Target, a DUF2225 domain-containing protein: MNVERADKFMKILTKSLLLVVLALGGSIQAYAQDDSWGSLNSKAVAQSQQGQFTAAIATEKTALQVLQGTAAPLPLDMAAIMSNLAWLYSTQKQYTEAELFLQRALAIKEKVLGKDNKDVANTLSQLALVYRQNADSMEKRAATILASKSH

Starting nanobody binder, numbered sequentially: EVQLVESGGRLVRTGGSLRLSCAASGFTLSDYSTGWFRQAPGKEREVVAAISASGSNTWHADFVKGRFTISRDNAKNTVYLQMNSLKPEDTAVYYCAAVGGEAIPLFEELWAYWGQGTQVTVSS

Here is the predicted structure of the unmutated complex.
Amino acid sequence: MNVERADKFMKILTKSLLLVVLALGGSIQAYAQDDSWGSLNSKAVAQSQQGQFTAAIATEKTALQVLQGTAAPLPLDMAAIMSNLAWLYSTQKQYTEAELFLQRALAIKEKVLGKDNKDVANTLSQLALVYRQNADSMEKRAATILASKSH
Amino acid sequence: EVQLVESGGRLVRTGGSLRLSCAASGFTLSDYSTGWFRQAPGKEREVVAAISASGSNTWHADFVKGRFTISRDNAKNTVYLQMNSLKPEDTAVYYCAAVGGEAIPLFEELWAYWGQGTQVTVSS
């Protein structure tokens, strides 16, 4: 039974790629994949679905740092993480951070997908929403200050 | 130009199995994260499962974990949802969604492309 591991799979059974050598020299990849930026993004999905938005921000920021450290990070991968971070910051009412990440994601998507692309339109709608949320937040803060003044 | 078309929804009995398919045209799914959503009557749409563009990362909602499995076949430009041990509460319209990049979106609003949906009905 040959085990030319190379894979993407192959532990035991079967599939499209290759297999592993027993002696040694290959056990490290399995552990490192648990800390990949893709695995961190999946963890942030779970955290967000459980309402753990502060943890999801920390996890997705780490995913971005890991992605940026790879040899050839794909622009759409960076834009996707930046879009996630923008929405997470919006859930925490951190609209300045949300805006910055959406602007970066928009620039990438326009360059890669073209200005007429549906995902660019979706990103513009999200950015417009964040602008309105930020304006509403500023208005509420101003109103609170004015209401608190007795002089 | 860019389209996602779901198929395979039908009536099945409790405990049955069903596989949904989502065929993509106008783009190559290997560059896109994809997911399955469902919307039951009178309920908000909810994410069921997602798979990254490379296929190396998957996520399943707790309410379907162990029963549903997302997968993809890049040669056929198709993503699948295998549904086992079906319950009446799984009755819903199921939607396929996609967005460019390997990262799985954390929020429904971030998914750019949507199919028309396919009805799944699970009878008692």

All structures and binding effects here are computed, and none has been checked by experiment.

## Trial 1

Problem: In the binder's CDR3 loop, A103 touches target A80, L110 target S83, N84 and W87, and A112 target D119. What does A103→F/L110→F/A112→D do?

Solution: Computed binding drops sharply, so the starting design remains the baseline. No reliable pose emerges. The rings may crowd the interface, or the new aspartate may repel target D119.

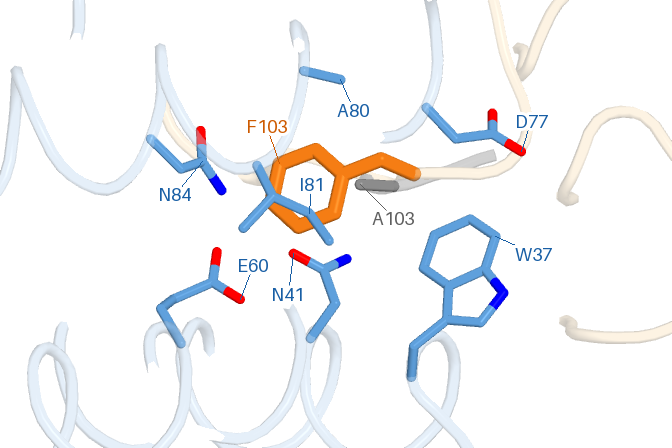
A103→F near target W37, D77 and A80, with the old side chain gray, the new one orange and target residues blue. The close-ups each come from a single predicted structure, whose polar contacts are dashed; the text counts only contacts that most of the models share.

## Trial 2

Problem: Binder N57, in CDR2, rests on target G38, while Y113, in CDR3, hydrogen-bonds to target N117 and touches K118. How does N57→Y/Y113→Q fare?

Solution: It is predicted to strengthen binding and becomes the baseline. Y57 adds a hydrogen bond to target S36 and contact with S39, while Q113 only grazes target K118. The CDR2 gain may outweigh the CDR3 loss.

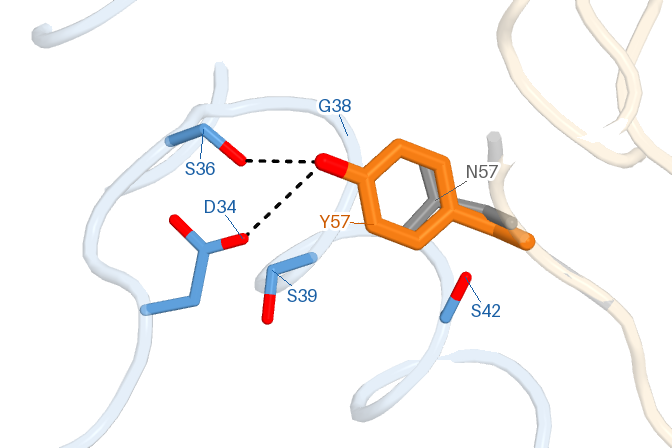
N57→Y beside target S36, G38 and S39.

## Trial 3

Problem: In CDR3, G101 skims target L76 and D77, and F107 lies against target F53, W87, L88 and T91. What follows from G101→N/F107→W?

Solution: The pair is predicted to be very damaging. N101 makes little contact, and W107 keeps target W87 but otherwise meets L102 and Q126. Lost glycine flexibility or the larger ring may strain the loop.

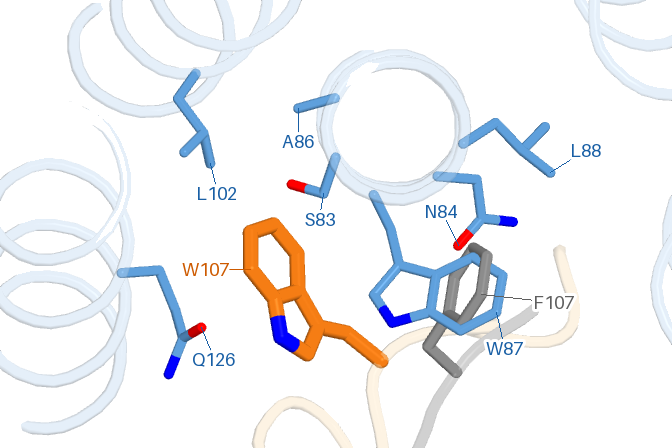
F107→W among target W87, L102 and Q126.

## Trial 4

Problem: CDR3's G100 brushes target L76 and A80, and L110 contacts target S83, N84 and W87. What is the effect of G100→R/L110→Q?

Solution: Computed binding goes up, and both edits join the baseline. R100 lies against target L76, Q110 keeps only target S83, and binder F107 trades target F53, L88 and T91 for Q126. Arginine's long hydrocarbon stem may suit the leucine, though neither edit is tested alone.

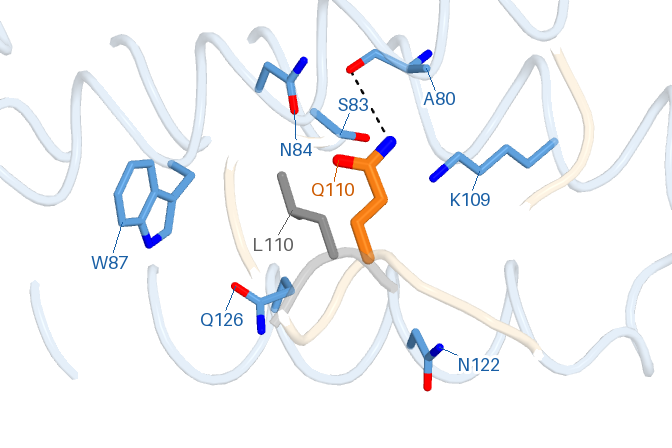
L110→Q near target S83, N84 and W87.

## Trial 5

Problem: Binder G101 grazes target D77, and A112 rests on target D119. Does G101→A/A112→L matter?

Solution: It is predicted to be harmless but no better, so the baseline stays. L112 also reaches target N122, perhaps offsetting the loss of binder A103's backbone hydrogen bond to target D77.

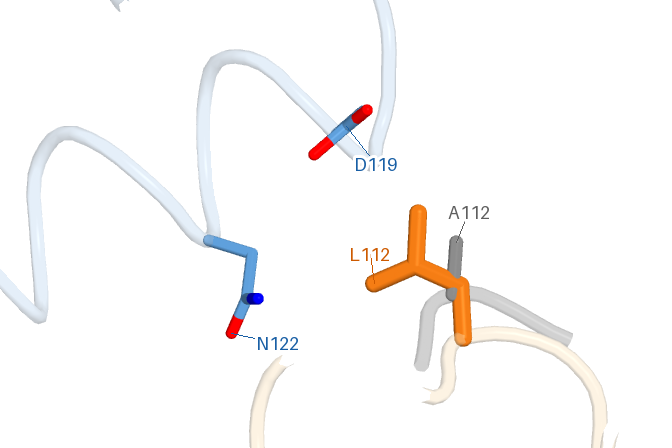
A112→L beside target D119 and N122.

## Trial 6

Problem: Binder A103 touches target W37 and I104 touches target V45, while their backbones hydrogen-bond to target D77, N41 and N84. What comes of A103→H/I104→L?

Solution: The variant is predicted to bind more weakly. H103 adds a hydrogen bond to target D77 and L104 moves to target S42, but contacts with target L76, D119 and N122 are lost elsewhere. The new shapes may unsettle the rest of CDR3.

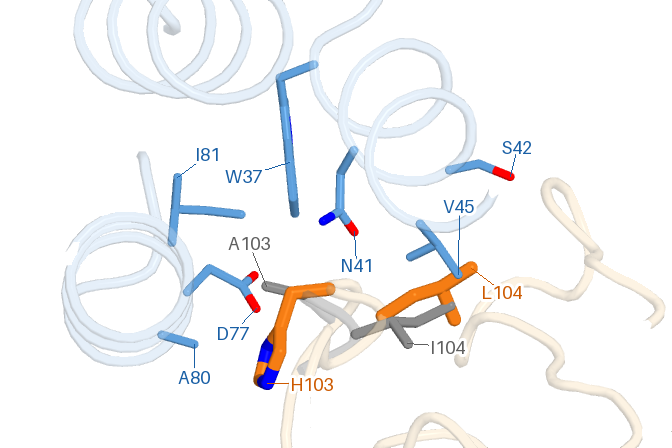
A103→H/I104→L near target W37, S42, V45 and D77.

## Trial 7

Problem: Binder Y57 engages target S36, G38 and S39, and L106 sits among target V45, S48, N84, W87 and L88. How does Y57→T/L106→H compare?

Solution: Computed binding goes down. T57 scarcely reaches the target, while H106 gains hydrogen bonds, including to target S48 and E60. These may not repay burying a polar ring in a largely hydrophobic pocket.

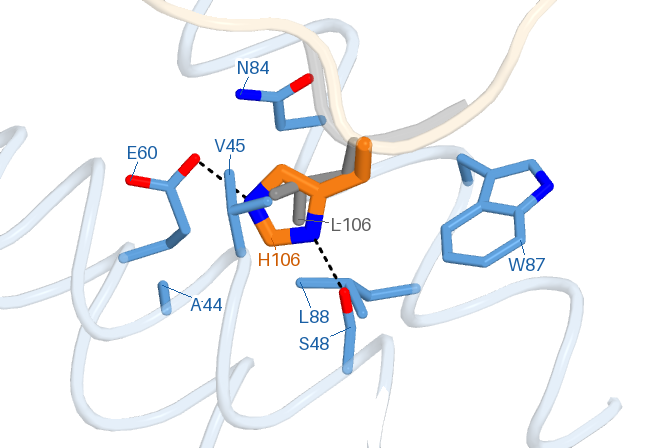
L106→H among target V45, S48, E60 and L88.

## Trial 8

Problem: G55, in CDR2, has no lasting target contact, and P105, in CDR3, skims target V45 and N84. What happens with G55→Q/P105→D?

Solution: The edits are predicted to weaken binding greatly, leaving no trustworthy pose. Glycine and proline both shape backbones, so either replacement could distort a loop.

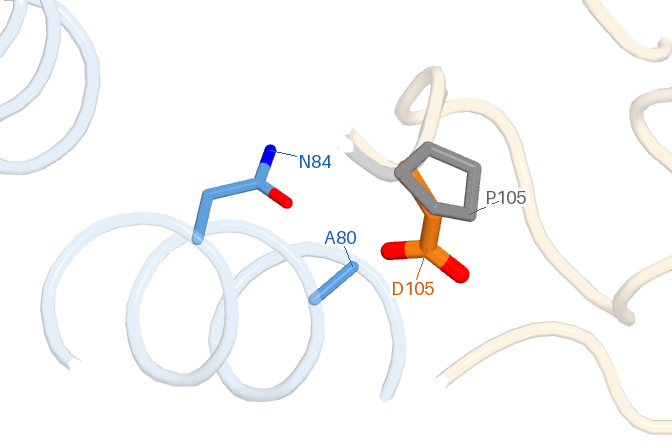
P105→D near target A80 and N84.

## Trial 9

Problem: CDR2's W59 covers target V45, A46 and Q49. Binder A103 engages target W37 and D77, and P105 brushes target V45 and N84. What about W59→D/A103→Y/P105→Y?

Solution: Computed binding falls steeply, and the model finds no dependable placement. Losing tryptophan's broad surface or forcing two rings into CDR3 could be responsible.

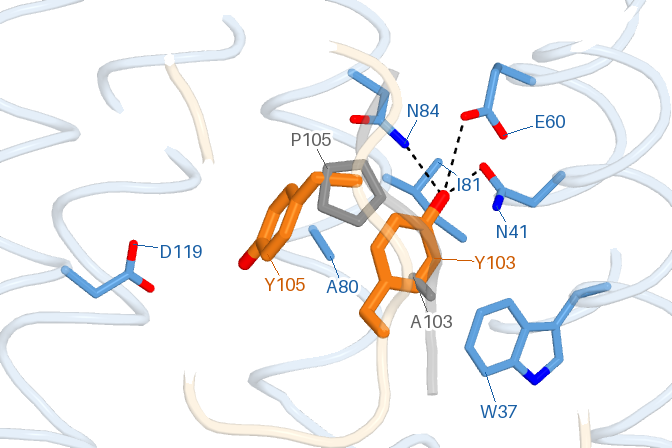
A103→Y/P105→Y near target W37, A80 and N84.

## Trial 10

Problem: In CDR3, V99 grazes target D119, and F107 contacts target W87 and Q126. How does V99→R/F107→W perform?

Solution: It is predicted to be harmful. The pose shifts, with R99 forming a salt bridge to target D77 and W107 adding target A86 and L102. Both W107 variants lose ground, hinting that the ring is too large, though neither isolates it.

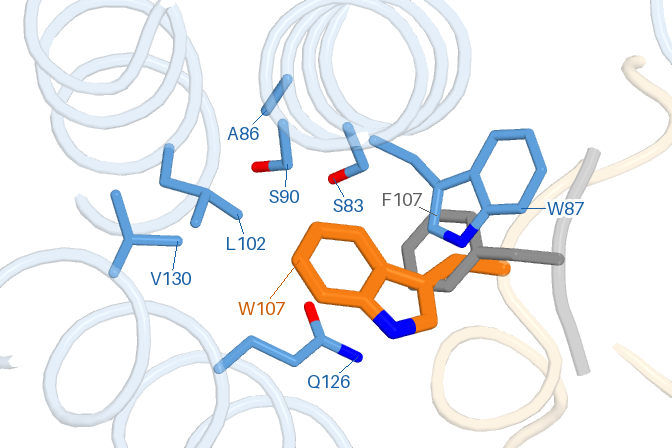
F107→W beside target A86, W87, L102 and Q126.

## Trial 11

Problem: Binder G55 lacks a steady partner, E102 engages target W37 and D77, and F107 meets target W87 and Q126. What does G55→L/E102→D/F107→D bring?

Solution: The design is predicted to bind far more weakly, with no reliable pose. Putting a charge where a ring met target W87 is one plausible cause, and losing the glycine is another.

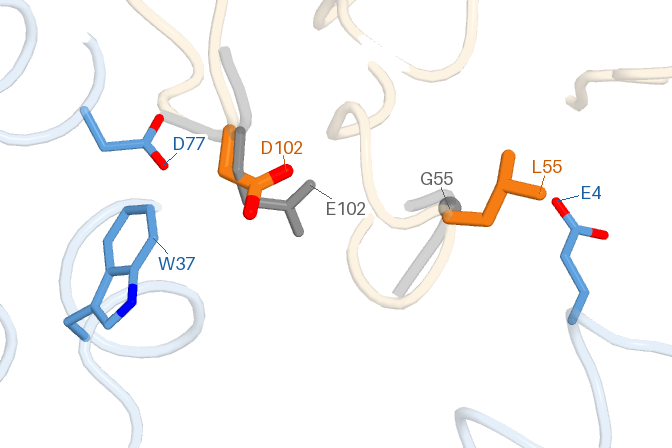
E102→D and G55→L, laid onto the earlier design's pose, with target E4, W37 and D77.

## Trial 12

Problem: Binder R100 rests on target L76, while E102 touches target W37 and hydrogen-bonds through its backbone to D77. Where does R100→Y/E102→R lead?

Solution: It is predicted to weaken binding. Y100 keeps target L76 and R102 forms a salt bridge with target D77, but binder A103 loses target W37 and D77. That loss may outweigh the new charge pair.

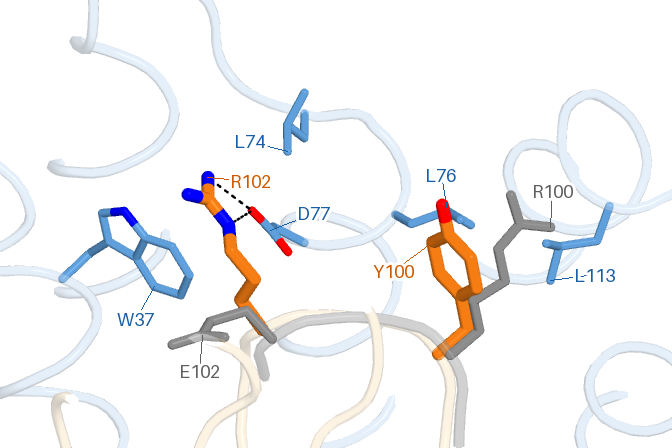
R100→Y/E102→R near target W37, L76 and D77.

## Trial 13

Problem: Binder Q110 touches target S83, and A112 touches target D119. What results from Q110→L/A112→L?

Solution: Computed binding is about level, and the baseline stays. L110 regains target N84 and W87, and L112 adds target N122, but binder E109 loses its backbone hydrogen bond there. Gains and losses may cancel.

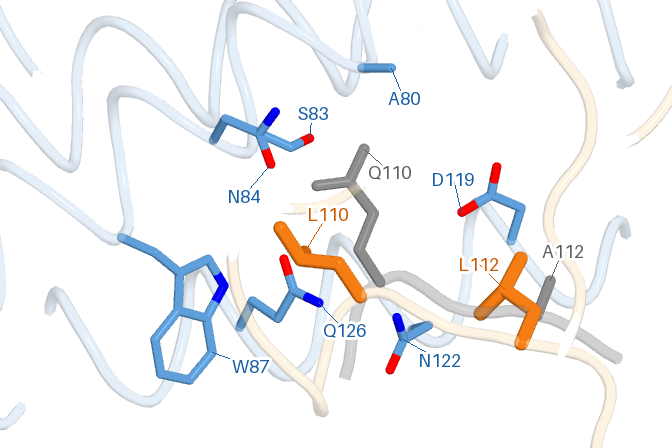
Q110→L/A112→L near target S83, W87, D119 and N122.

## Trial 14

Problem: Binder G101 skims target D77, A103 engages target W37 and D77, and E109's backbone hydrogen-bonds to target N122. How does G101→R/A103→S/E109→Y do?

Solution: It is predicted to be very harmful. In a different pose, R101 meets target L76, S103 bonds to target D77, and Y109 lies on target K118, D119 and N122. The rearrangement suggests that the loop no longer fits its original seat.

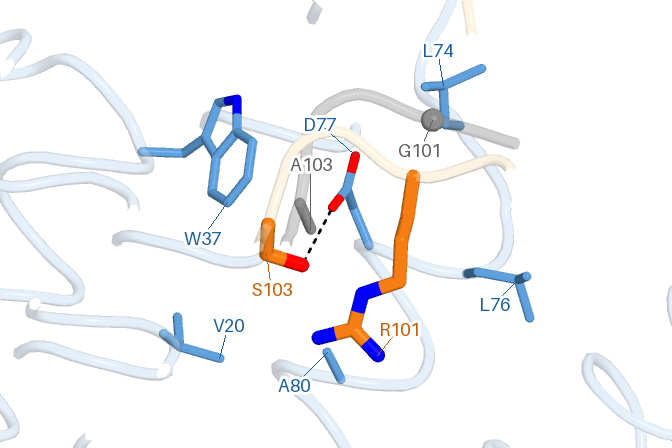
A103→S and G101→R near target W37, L76 and D77, with the old binder laid onto the new pose.

## Trial 15

Problem: Binder Y57 engages target S36, G38 and S39, while V99 and Q113 graze target D119 and K118, respectively. What does Y57→N/V99→I/Q113→Y yield?

Solution: The variant is predicted to bind more tightly and becomes the baseline. N57 hydrogen-bonds to target S39's backbone, I99 and Y113 settle on target D119 and K118, and binder W111 gains a backbone hydrogen bond to target N122. Since the other two edits undo trial 2, isoleucine's extra reach may matter, though it is never tested alone.

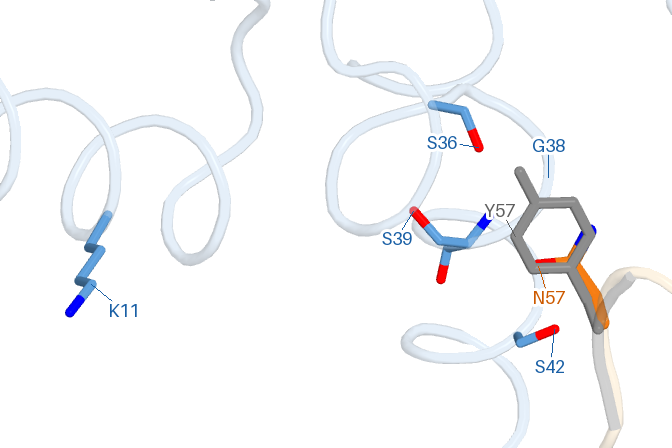
Y57→N beside target S36, G38 and S39.

## Trial 16

Problem: Binder A103 engages target W37 and D77, and A112 now touches target K118. What follows from A103→K/A112→L?

Solution: Computed binding goes far down. The binder sits differently, with K103 at target S42, V45 and A46, and L112 at target A80. L112 appears in two tolerated variants, so a poor fit for lysine is the likelier cause.

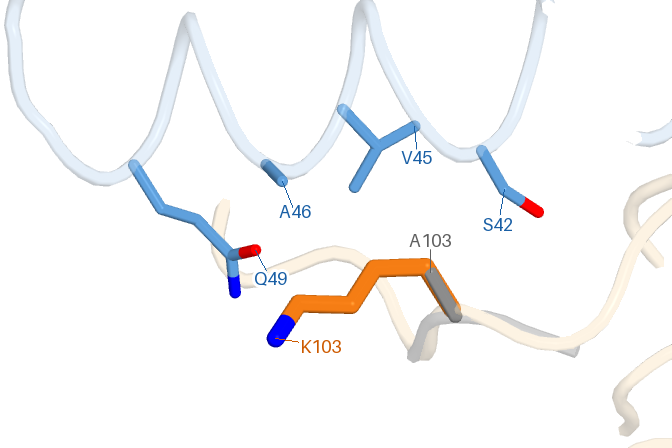
A103→K near target S42, V45 and A46, with the old binder laid onto the new pose.

## Trial 17

Problem: Binder E102 engages target W37 and D77, and Y113 rests on target K118. How does E102→Y/Y113→L fare?

Solution: The pair is predicted to be tolerated, without gain, and is not kept. Y102 retains the old contacts and adds target Q33, D34 and L74, while L113 loses steady contact. The effects may balance.

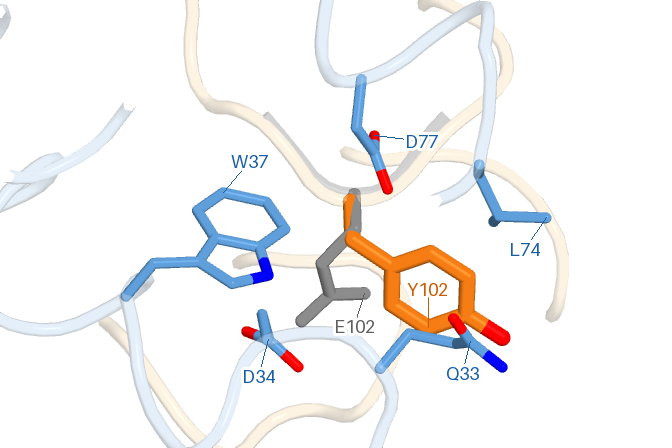
E102→Y among target Q33, D34, W37, L74 and D77.

## What the predictions favor

The best design comes from trial 15 and, with V99→I/G100→R/L110→Q, is predicted to bind far more tightly than the start: EVQLVESGGRLVRTGGSLRLSCAASGFTLSDYSTGWFRQAPGKEREVVAAISASGSNTWHADFVKGRFTISRDNAKNTVYLQMNSLKPEDTAVYYCAAIRGEAIPLFEEQWAYWGQGTQVTVSS

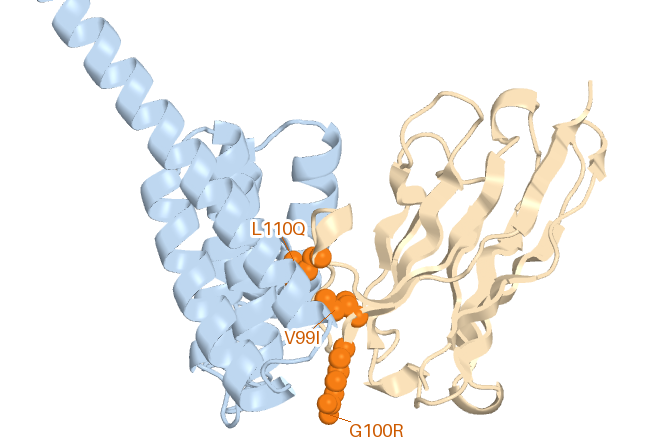
The final complex, target pale blue and binder pale orange, with side chains that differ from the start as orange spheres.

The predictions favor a CDR3 that keeps its shape, with backbone hydrogen bonds from binder 102–104, 106, 109 and 111 to target D77, N41, N84 and N122. They also favor hydrophobic binder side chains: W59 and I104 on target V45, L106 between target V45 and L88, and F107 on target W87. The best design adds longer side chains at binder 99 and 100 to reach target D119 and L76. Binder 110 appears to accept glutamine or leucine, and 112 alanine or leucine.

Because edits come in groups, the warnings are tentative: avoid enlarging binder A103 or F107, replacing G55 or P105, or putting polar residues at 59, 106 or 107. Extra hydrogen bonds and salt bridges do not ensure tighter predicted binding, especially when they displace existing contacts.